Researcher: The target is a secretion protein from Vibrio, possibly a single domain of it: MFKKILICLLPAMLTACSSTQQAWQQQDSKEAIYQKTNNHAQLVTLYKQQLQQSDDAQVREKLAQSYLSLGDAESALFYIKPLTNKSAASVDTLLIQAQAYGELAQYPAAINSAKAALTLEETNAEAENLLGTYYGYNYQYDLARRYFERSREHFFDGVTVNNNLAVLDIAEGQYKQAIQRLLPLYKNGQADEQVMANLTLSMAKEGQYEFVKQVLSEKYSNHQIDNIYRALRGYDPLKAKQKKRALTEVSRES

The starting minibinder is: MGYFKPEFLKKILNKIIKNFLKYLEKRRKERKKYGGDDDDDEYDEYESKEYKKFFNEFAEFLE

Co-folded model of the target and the binder:
Amino acid sequence: MFKKILICLLPAMLTACSSTQQAWQQQDSKEAIYQKTNNHAQLVTLYKQQLQQSDDAQVREKLAQSYLSLGDAESALFYIKPLTNKSAASVDTLLIQAQAYGELAQYPAAINSAKAALTLEETNAEAENLLGTYYGYNYQYDLARRYFERSREHFFDGVTVNNNLAVLDIAEGQYKQAIQRLLPLYKNGQADEQVMANLTLSMAKEGQYEFVKQVLSEKYSNHQIDNIYRALRGYDPLKAKQKKRALTEVSRES
Amino acid sequence: MGYFKPEFLKKILNKIIKNFLKYLEKRRKERKKYGGDDDDDEYDEYESKEYKKFFNEFAEFLE
């Protein structure tokens, strides 16, 4: 009796384990494909199906991250809310929350979430870079610089941090300093489109016509480059006034 | 990947445009008060149009 019951149960347990393992492998295969192809809409569908079967904190975090990648910060906040209502929210949950508030332009809330992440992990470079951006959006430029510098000290991506610091330099009219940060990135082949745009703007503001011409020559004619340069260089009212005075003085001397 | 959004830099550029337009209006008022000539108004208007045109082109480049 006992041996027959054990023998009958063993095949049933093996069949159940095999079916579960096959379903688990199919879910992991779909997830990997959608992640590799950046198919965030299908990741949302997949993770919502998983949550209907079992409420899992990591699945909620992945779902919220997928919603952020789609630009839907409100849904991201909705799905991590149960994780943040408890006193032991993870660093990853708090960073997702910060990014969602940042997308909604709720900068005080975004700052609070990123700071809570730093309370749990004091040298989290991602949290420090996020704080830098949120303080910058909130026009608190001194704090923004301090957090970007901390982020770089803790090995955040150097191209990103230097570009963000250069944006703050540009915001404060410190174009020479922006060039000092960005020109090495350009010379080392590390400048993407945003770095190039910020460098080109700063170079124009500093009167570096030949640099602006060189960078824009592949896309624009010489006439277009001259007009773009004048627009970017052009309107500090003080410099425009000084230029007009100089033209008047040349006319008197001739 | 962790950059400021382009909209932030666009806000800074928009402040520059507004300040320039205020400068041109102030200069226009000063010229009328002190008897400036119409040729200066025409030049300032031309610069304003060119400036707006190429700010828009650069804003597209930033995207």
């Amino acid at each position: 009796m006992f041996k027959k019951i054990l023998i009958c149960l063993l095949p049933a347990m093996l069949t159940a384990c095999s079916s579960t393992q096959q379903a688990w492998q199919q879910q992991d295969s779909k997830e990997a494909i959608y992640q590799k192809t950046n198919n965030h809409a299908q990741l949302v569908t997949l993770y919502k199906q998983q949550l209907q079967q079992s409420d899992d904190a990591q699945v909620r975090e992945k779902l919220a991250q997928s919603y952020l990648s789609l630009g839907d910060a409100e849904s991201a906040l909705f799905y991590i809310k149960p994780l943040t209502n408890k006193s032991a929210a993870s660093v990853d949950t708090l960073l997702i929350q910060a990014q969602a508030y940042g997308e909604l332009a709720q900068y005080p809330a975004a700052i609070n979430s990123a700071k809570a992440a730093l309370t749990l992990e004091e040298t989290n470079a991602e949290a420090e870079n996020l704080l830098g951006t949120y303080y910058g959006y909130n026009y608190q430029y001194d704090l923004a610089r301090r957090y970007f510098e901390r982020s770089r000290e803790h090995f955040f991506d150097g191209v990103t941090v230097n570009n963000n610091l250069a944006v703050l330099d540009i915001a404060e009219g410190q174009y020479k300093q922006a060039i000092q940060r960005l020109l090495p990135l350009y010379k080392n082949g590390q400048a993407d489109e945003q770095v190039m745009a910020n460098l080109t703007l700063s170079m124009a503001k500093e009167g570096q016509y030949e640099f602006v011409k060189q960078v824009l020559s592949e896309k624009y004619s010489n006439h277009q480059i001259d007009n773009i340069y004048r627009a970017l260089r052009g309107y500090d009212p003080l410099k425009a006034k000084q230029k007009k005075r100089a033209l008047t003085e040349v006319s008197r001397e001739s | 990947m962790g950059y400021f959004k382009p909209e932030f830099l666009k806000k800074i550029l928009n402040k520059i445009i507004k300040n320039f337009l205020k400068y041109l209006e102030k200069r226009r008022k000063e010229r009328k008060k002190y008897g400036g000539d119409d040729d200066d108004d025409e030049y300032d208007e031309y610069e304003s149009k060119e400036y707006k045109k190429f700010f828009n082109e650069f804003a597209e480049f930033l995207e």

Modeller: All structures here, and all verdicts on whether a change helps, harms or preserves binding, come from computation rather than measurement.

Researcher: The first step makes Y3K and F4H in the binder's N-terminal loop. What happens?

Modeller: The pair is predicted to weaken binding. Y3 hydrogen-bonds to target D192 and rests on T160, N163 and Q194, while F4 nestles among target residues including Y137, F148, V167 and L168. The variant has no reliable pose. Polar replacements probably suit these aromatic sites poorly, though either could be responsible.

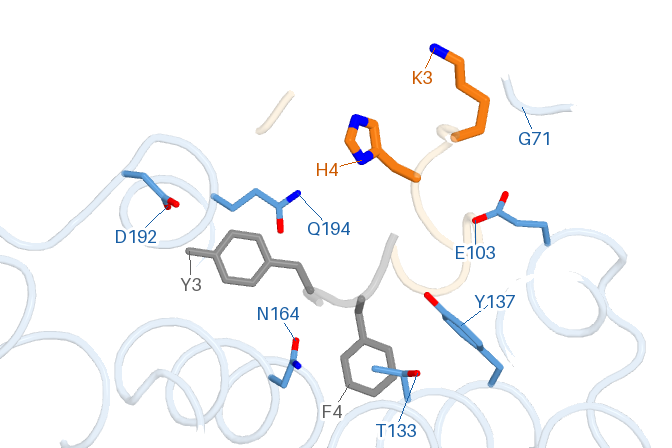
Y3K and F4H on the earlier pose near target Y137, N164 and D192, with old side chains gray, new ones orange and target residues blue. Only one of the repeated predictions is pictured each time, with dashes for its possible hydrogen bonds; the text counts only contacts that most of the models share.

Researcher: What about K5G in that loop, with K11M in helix 1?

Modeller: Predicted binding is reduced. K5 lies against target Y137 and hydrogen-bonds to it through the backbone, whereas K11 only grazes target Y139. The variant cannot be placed with confidence. Glycine removes the packing and may loosen the loop, but its effect is not isolated.

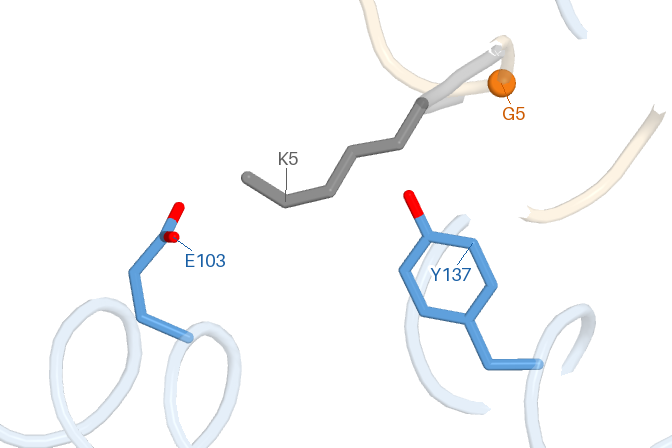
K5G, overlaid on the earlier pose, beside target E103 and Y137.

Researcher: And F8Y, in helix 1?

Modeller: It is predicted to weaken binding. F8 sits against target G136, Y137 and V167, and with tyrosine the pose becomes uncertain. The added hydroxyl may lack room or a polar partner there.

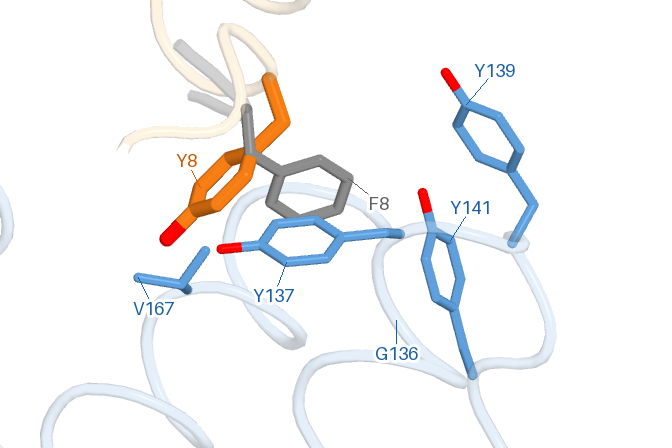
F8Y, overlaid on the earlier pose, near target G136, Y137 and V167.

Researcher: How does Y23E fare, further along helix 1?

Modeller: Predicted binding is improved, making this the incumbent. Y23 leaned on target P237, and E23 has no lasting contact at this stage. Elsewhere, binder R27 meets target Y235 and binder E50 forms a salt bridge with target R230. The benefit may be indirect, with the helices settling differently once the ring is gone.

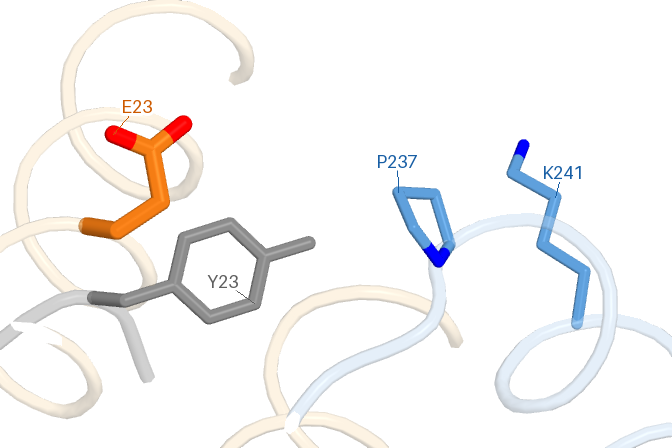
Y23E with target P237 and K241.

Researcher: Next come I12A and F58L, one in each helix.

Modeller: Together they are predicted to weaken binding. In the incumbent, I12 touches target I170 and A171, and F58 touches target L232. No dependable pose emerges for the variant. Both changes shrink hydrophobic side chains and could leave gaps, but I cannot apportion the loss.

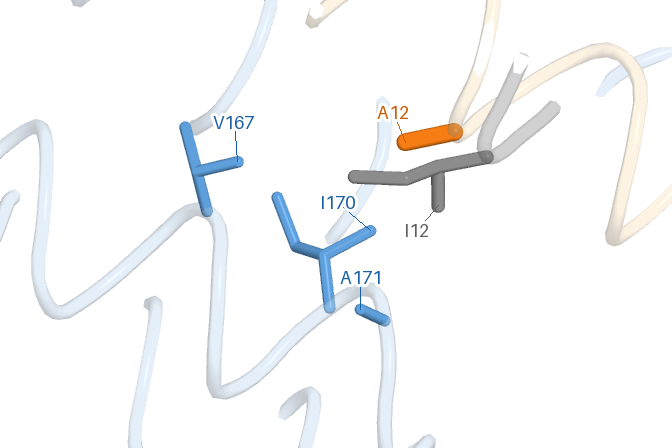
I12A, overlaid on the earlier pose, near target V167, I170 and A171.

Researcher: What does F20L do in helix 1?

Modeller: Predicted binding is essentially unchanged, so the incumbent stays. F20 covers target G234 and Y235, while leucine reaches only G234. Binder Y51 gains packing on target R230 as binder E50 loses its salt bridge there. The gains and losses may roughly cancel.

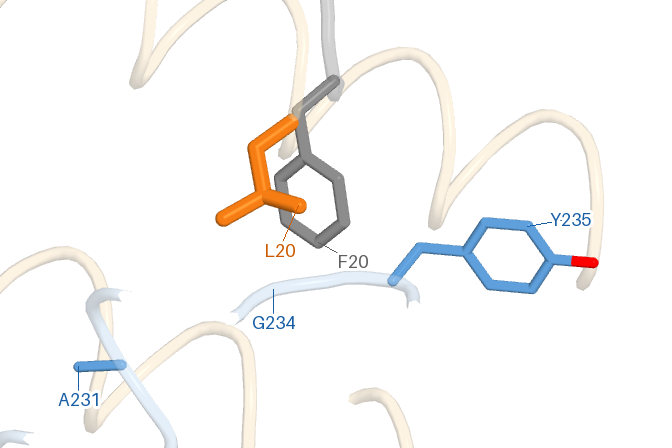
F20L with target A231, G234 and Y235.

Researcher: Suppose we combine I17F in helix 1 with F54D in helix 2.

Modeller: That is predicted to strengthen binding greatly, and it becomes the incumbent. I17 had no steady contact, but F17 reaches target A231. F54 lay on target N227 and A231, whereas D54 hydrogen-bonds to target Q224 and N227. Binder I16 also gains target K205 and L232, binder F20 shifts from target Y235 to R230, and the E50 salt bridge goes. Plausibly the new ring takes over the nonpolar patch while aspartate satisfies the neighbouring amides, though neither change is tested alone.

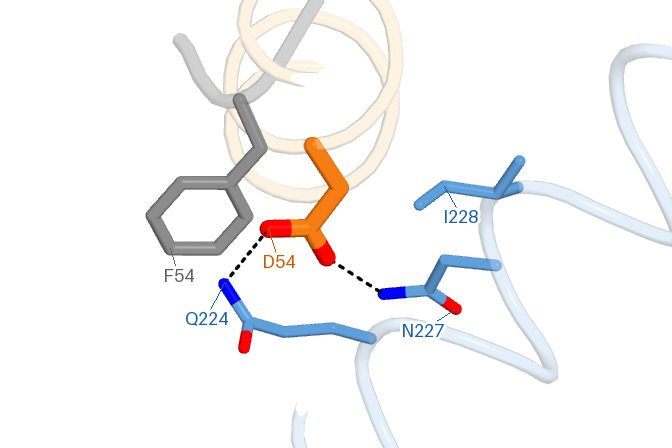
F54D near target Q224, N227 and I228, with the old binder laid onto the new pose.

Researcher: What of L9D, early in helix 1?

Modeller: Predicted binding is sharply reduced. L9 rests on target V167 and Q194, and the aspartate variant has no trustworthy pose. A charge pressed against valine would probably give up water with little in return.

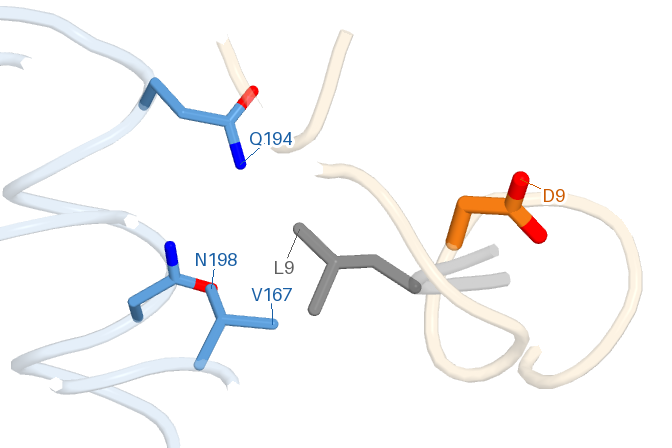
L9D with target V167, Q194 and N198.

Researcher: And I16L, in the middle of that helix?

Modeller: It is predicted to weaken binding substantially. I16 contacts target L201, K205 and L232, and leucine loses L232. Binder F55 also leaves target A231 and L232, and binder E57 loses its backbone hydrogen bond to target Y220. The isomers branch differently, so shape seems to matter here, with effects spreading to helix 2.

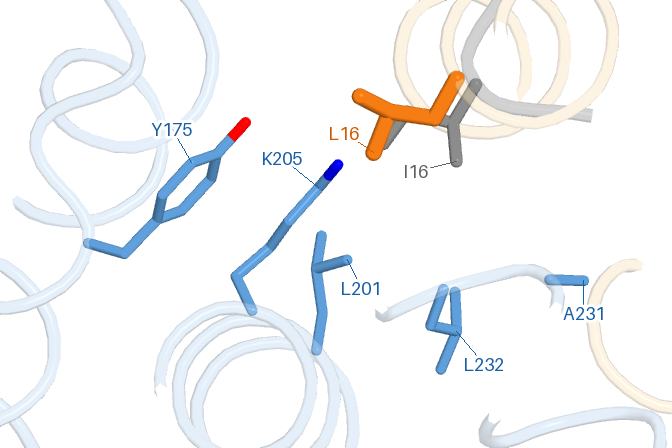
I16L with target L201, K205 and L232.

Researcher: The next step pairs F4Y in the loop with E50S in helix 2.

Modeller: Predicted binding is greatly reduced. F4 fills its pocket by target F148, V167 and L168, and E50 now hydrogen-bonds to target H223. The variant's placement is unresolved. The pocket may reject added polarity, which would also fit F4H, but serine may equally be too short to reach H223.

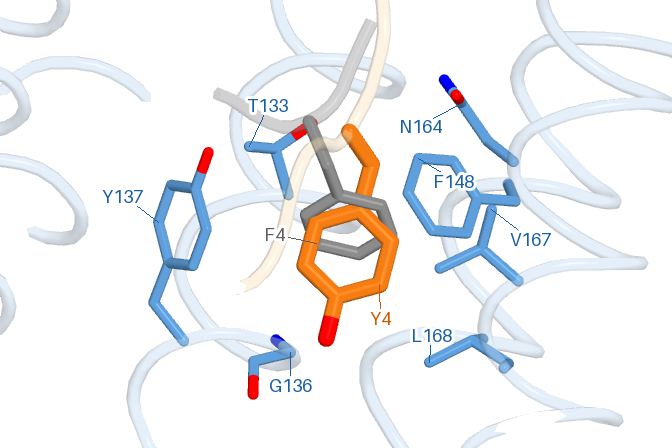
F4Y among target Y137, F148, N164, V167 and L168.

Researcher: What happens with K5L alone?

Modeller: It is predicted to weaken binding markedly. Besides its contacts with target Y137, K5 now hydrogen-bonds to the backbone of target G102. No credible pose is found with leucine. Like glycine, it lacks the terminal amine, suggesting that this position needs reach and a hydrogen-bond donor.

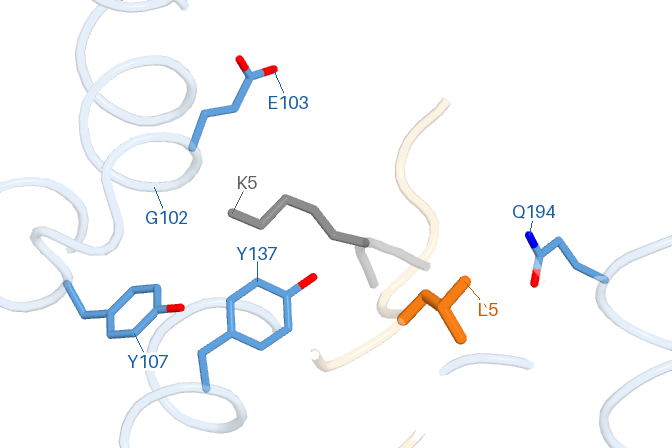
K5L with target G102, E103 and Y137.

Researcher: How about F61M and L62F, at the end of helix 2?

Modeller: Predicted binding is improved, and the pair joins the incumbent. F61 lay on target K219 and Y220, while M61 turns to target E193 and A197. L62 only brushed target Q194 and A197, but F62 sits against A197 and N198. A flexible side chain beside a larger ring may cover this surface better, with the credit belonging to the pair.

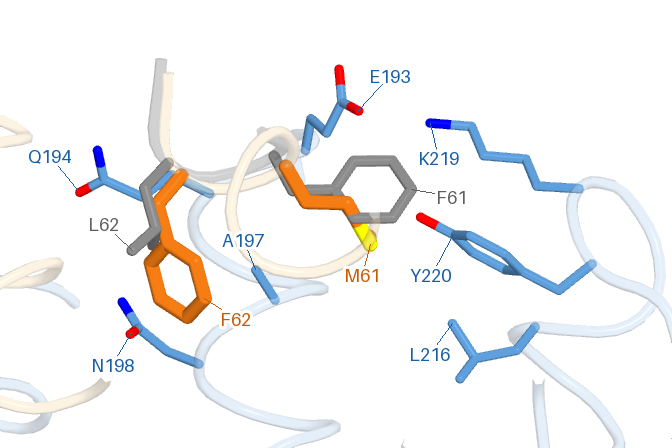
F61M and L62F near target E193, A197, N198, K219 and Y220.

Researcher: Does the charge reversal R27D in helix 1 matter?

Modeller: Predicted binding is about the same, and the incumbent stands. R27 leans on target Y235. Aspartate keeps that contact and adds a hydrogen bond, and binder F20 also reaches Y235. This edge of the interface appears tolerant of either charge.

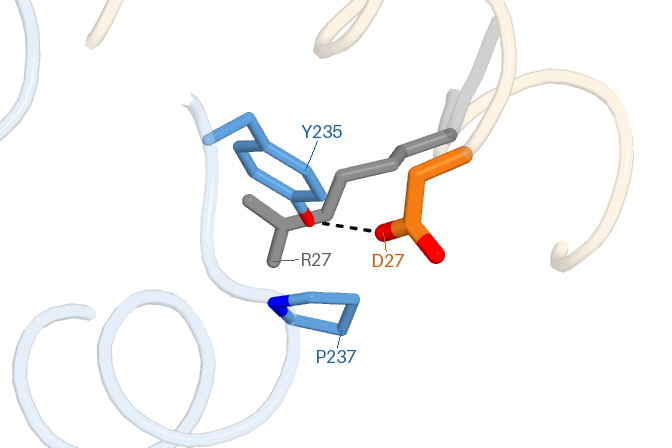
R27D with target Y235 and P237.

Researcher: Now E30K in helix 1, with Y51F in helix 2.

Modeller: They are predicted to weaken binding severely. E30 has no steady target contact, while Y51 rests on target N227 and R230 and hydrogen-bonds to R230. The variant cannot be positioned reliably. Losing the hydroxyl is a plausible cause, though the charge reversal could contribute.

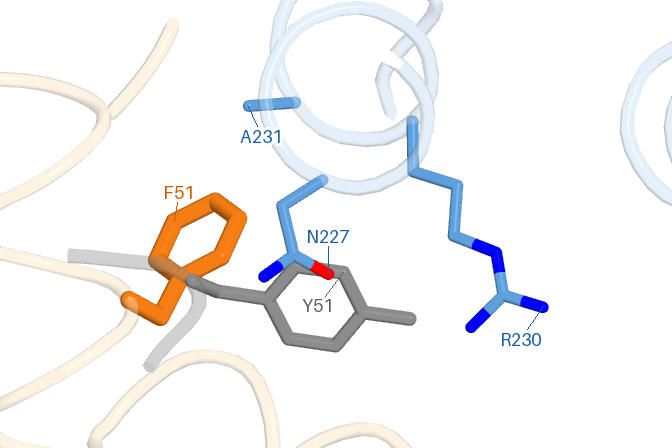
Y51F with target N227, R230 and A231.

Researcher: And Y51F paired with F20L?

Modeller: Predicted binding is again much reduced. Both binder positions lose target R230, and both new side chains rest on target A231. Binder I16 loses target K205 and L232, and binder F17 loses A231, while new contacts form further along, at target P237, L238 and K241. That suggests the binder has shifted. Y51F is the common suspect, but F20L was neutral only in an earlier design and may matter now.

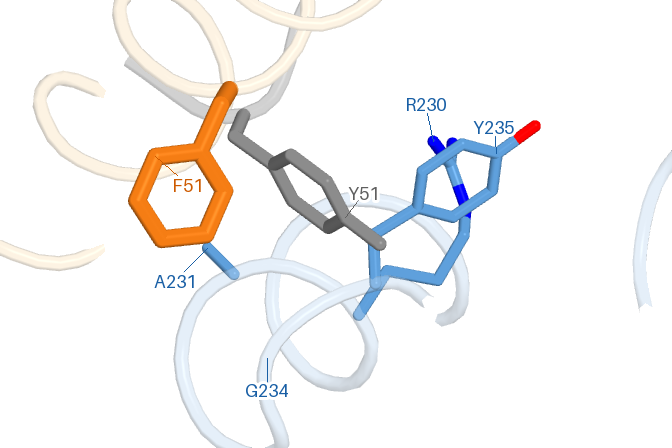
Y51F near target R230, A231 and Y235, with the old binder laid onto the new pose.

Researcher: What does F58W do in helix 2?

Modeller: It leaves predicted binding practically unchanged and is not kept. F58 contacts target T200, L216, I228 and L232, and tryptophan adds A197 and Y220. However, binder I16 loses target L232 and binder E57 loses its hydrogen bond to target Y220. The larger ring seems to fit at some cost to its neighbours.

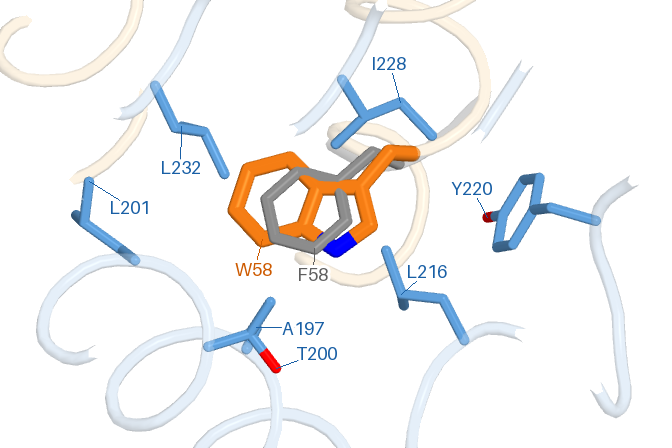
F58W among target A197, T200, L216, Y220, I228 and L232.

Researcher: What about K11I with I12W, in helix 1?

Modeller: Predicted binding is heavily reduced. K11 scarcely meets target Y139, I12 sits on target A171, and the variant's pose is in doubt. Tryptophan may be too bulky there. Together with I12A, this hints that a medium side chain fits best, although both came with another change.

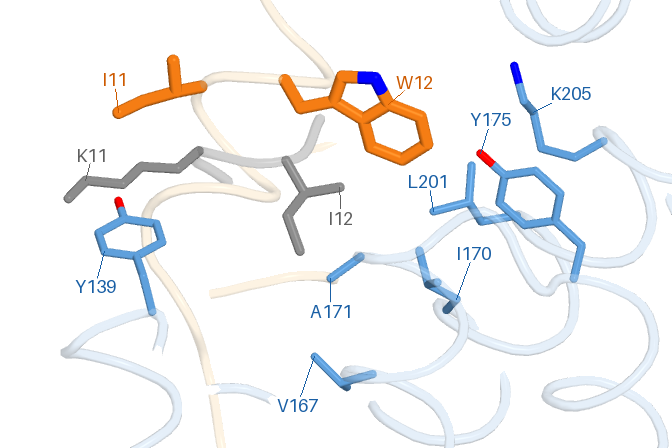
K11I and I12W near target Y139, I170 and A171.

Researcher: And E23F with R27L, later in the same helix?

Modeller: Predicted binding is effectively unchanged, so neither is kept. E23 by now touches target Y235, and phenylalanine does too, while leucine loses the contact R27 made there. Binder M61 picks up target M196. Extra hydrophobicity at this edge seems to bring no net benefit.

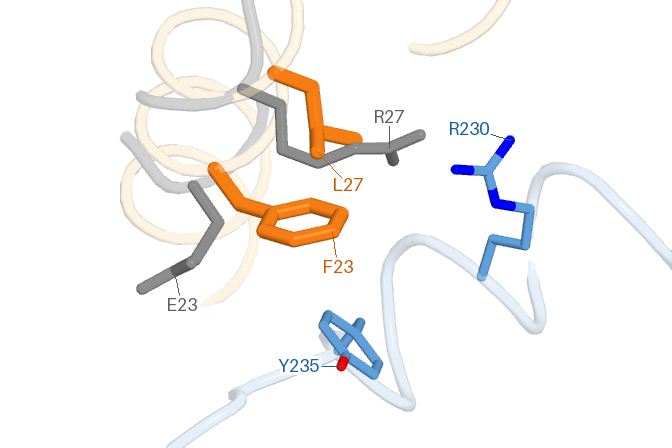
E23F and R27L with target R230 and Y235.

Researcher: Which design is best overall?

Modeller: The incumbent carrying I17F, Y23E, F54D, F61M and L62F. It has a confident modelled interface and is predicted to bind far better than the start: MGYFKPEFLKKILNKIFKNFLKELEKRRKERKKYGGDDDDDEYDEYESKEYKKDFNEFAEMFE

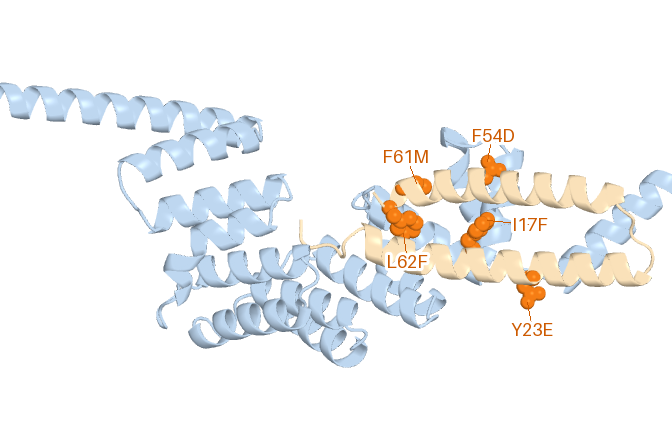
The final complex, with the target pale blue, the binder pale orange and side chains that differ from the start as orange spheres.

Researcher: So what does this target want from a binder?

Modeller: The predictions favor an anchored N-terminal loop, with Y3 at target D192, F4 in the pocket by target F148 and L168, and K5 reaching target G102. Along helix 1 they favor well-fitted nonpolar side chains: F8 and L9 on target V167, I12 on A171, I16 on L201 and L232, and F17 on A231.

On helix 2, they favor hydrogen bonding from Y51 to target R230 and from D54 to target Q224 and N227. Beyond these, an aromatic at binder position 58 suits target L216, I228 and L232, with M61 and F62 covering target A197. Several of these preferences rest on paired changes.

Binder positions 23 and 27 appear more forgiving. The predictions argue against a hydroxyl at binder position 8, a negative charge at 9, leucine at 5 or 16, and probably removing the hydroxyl at 51.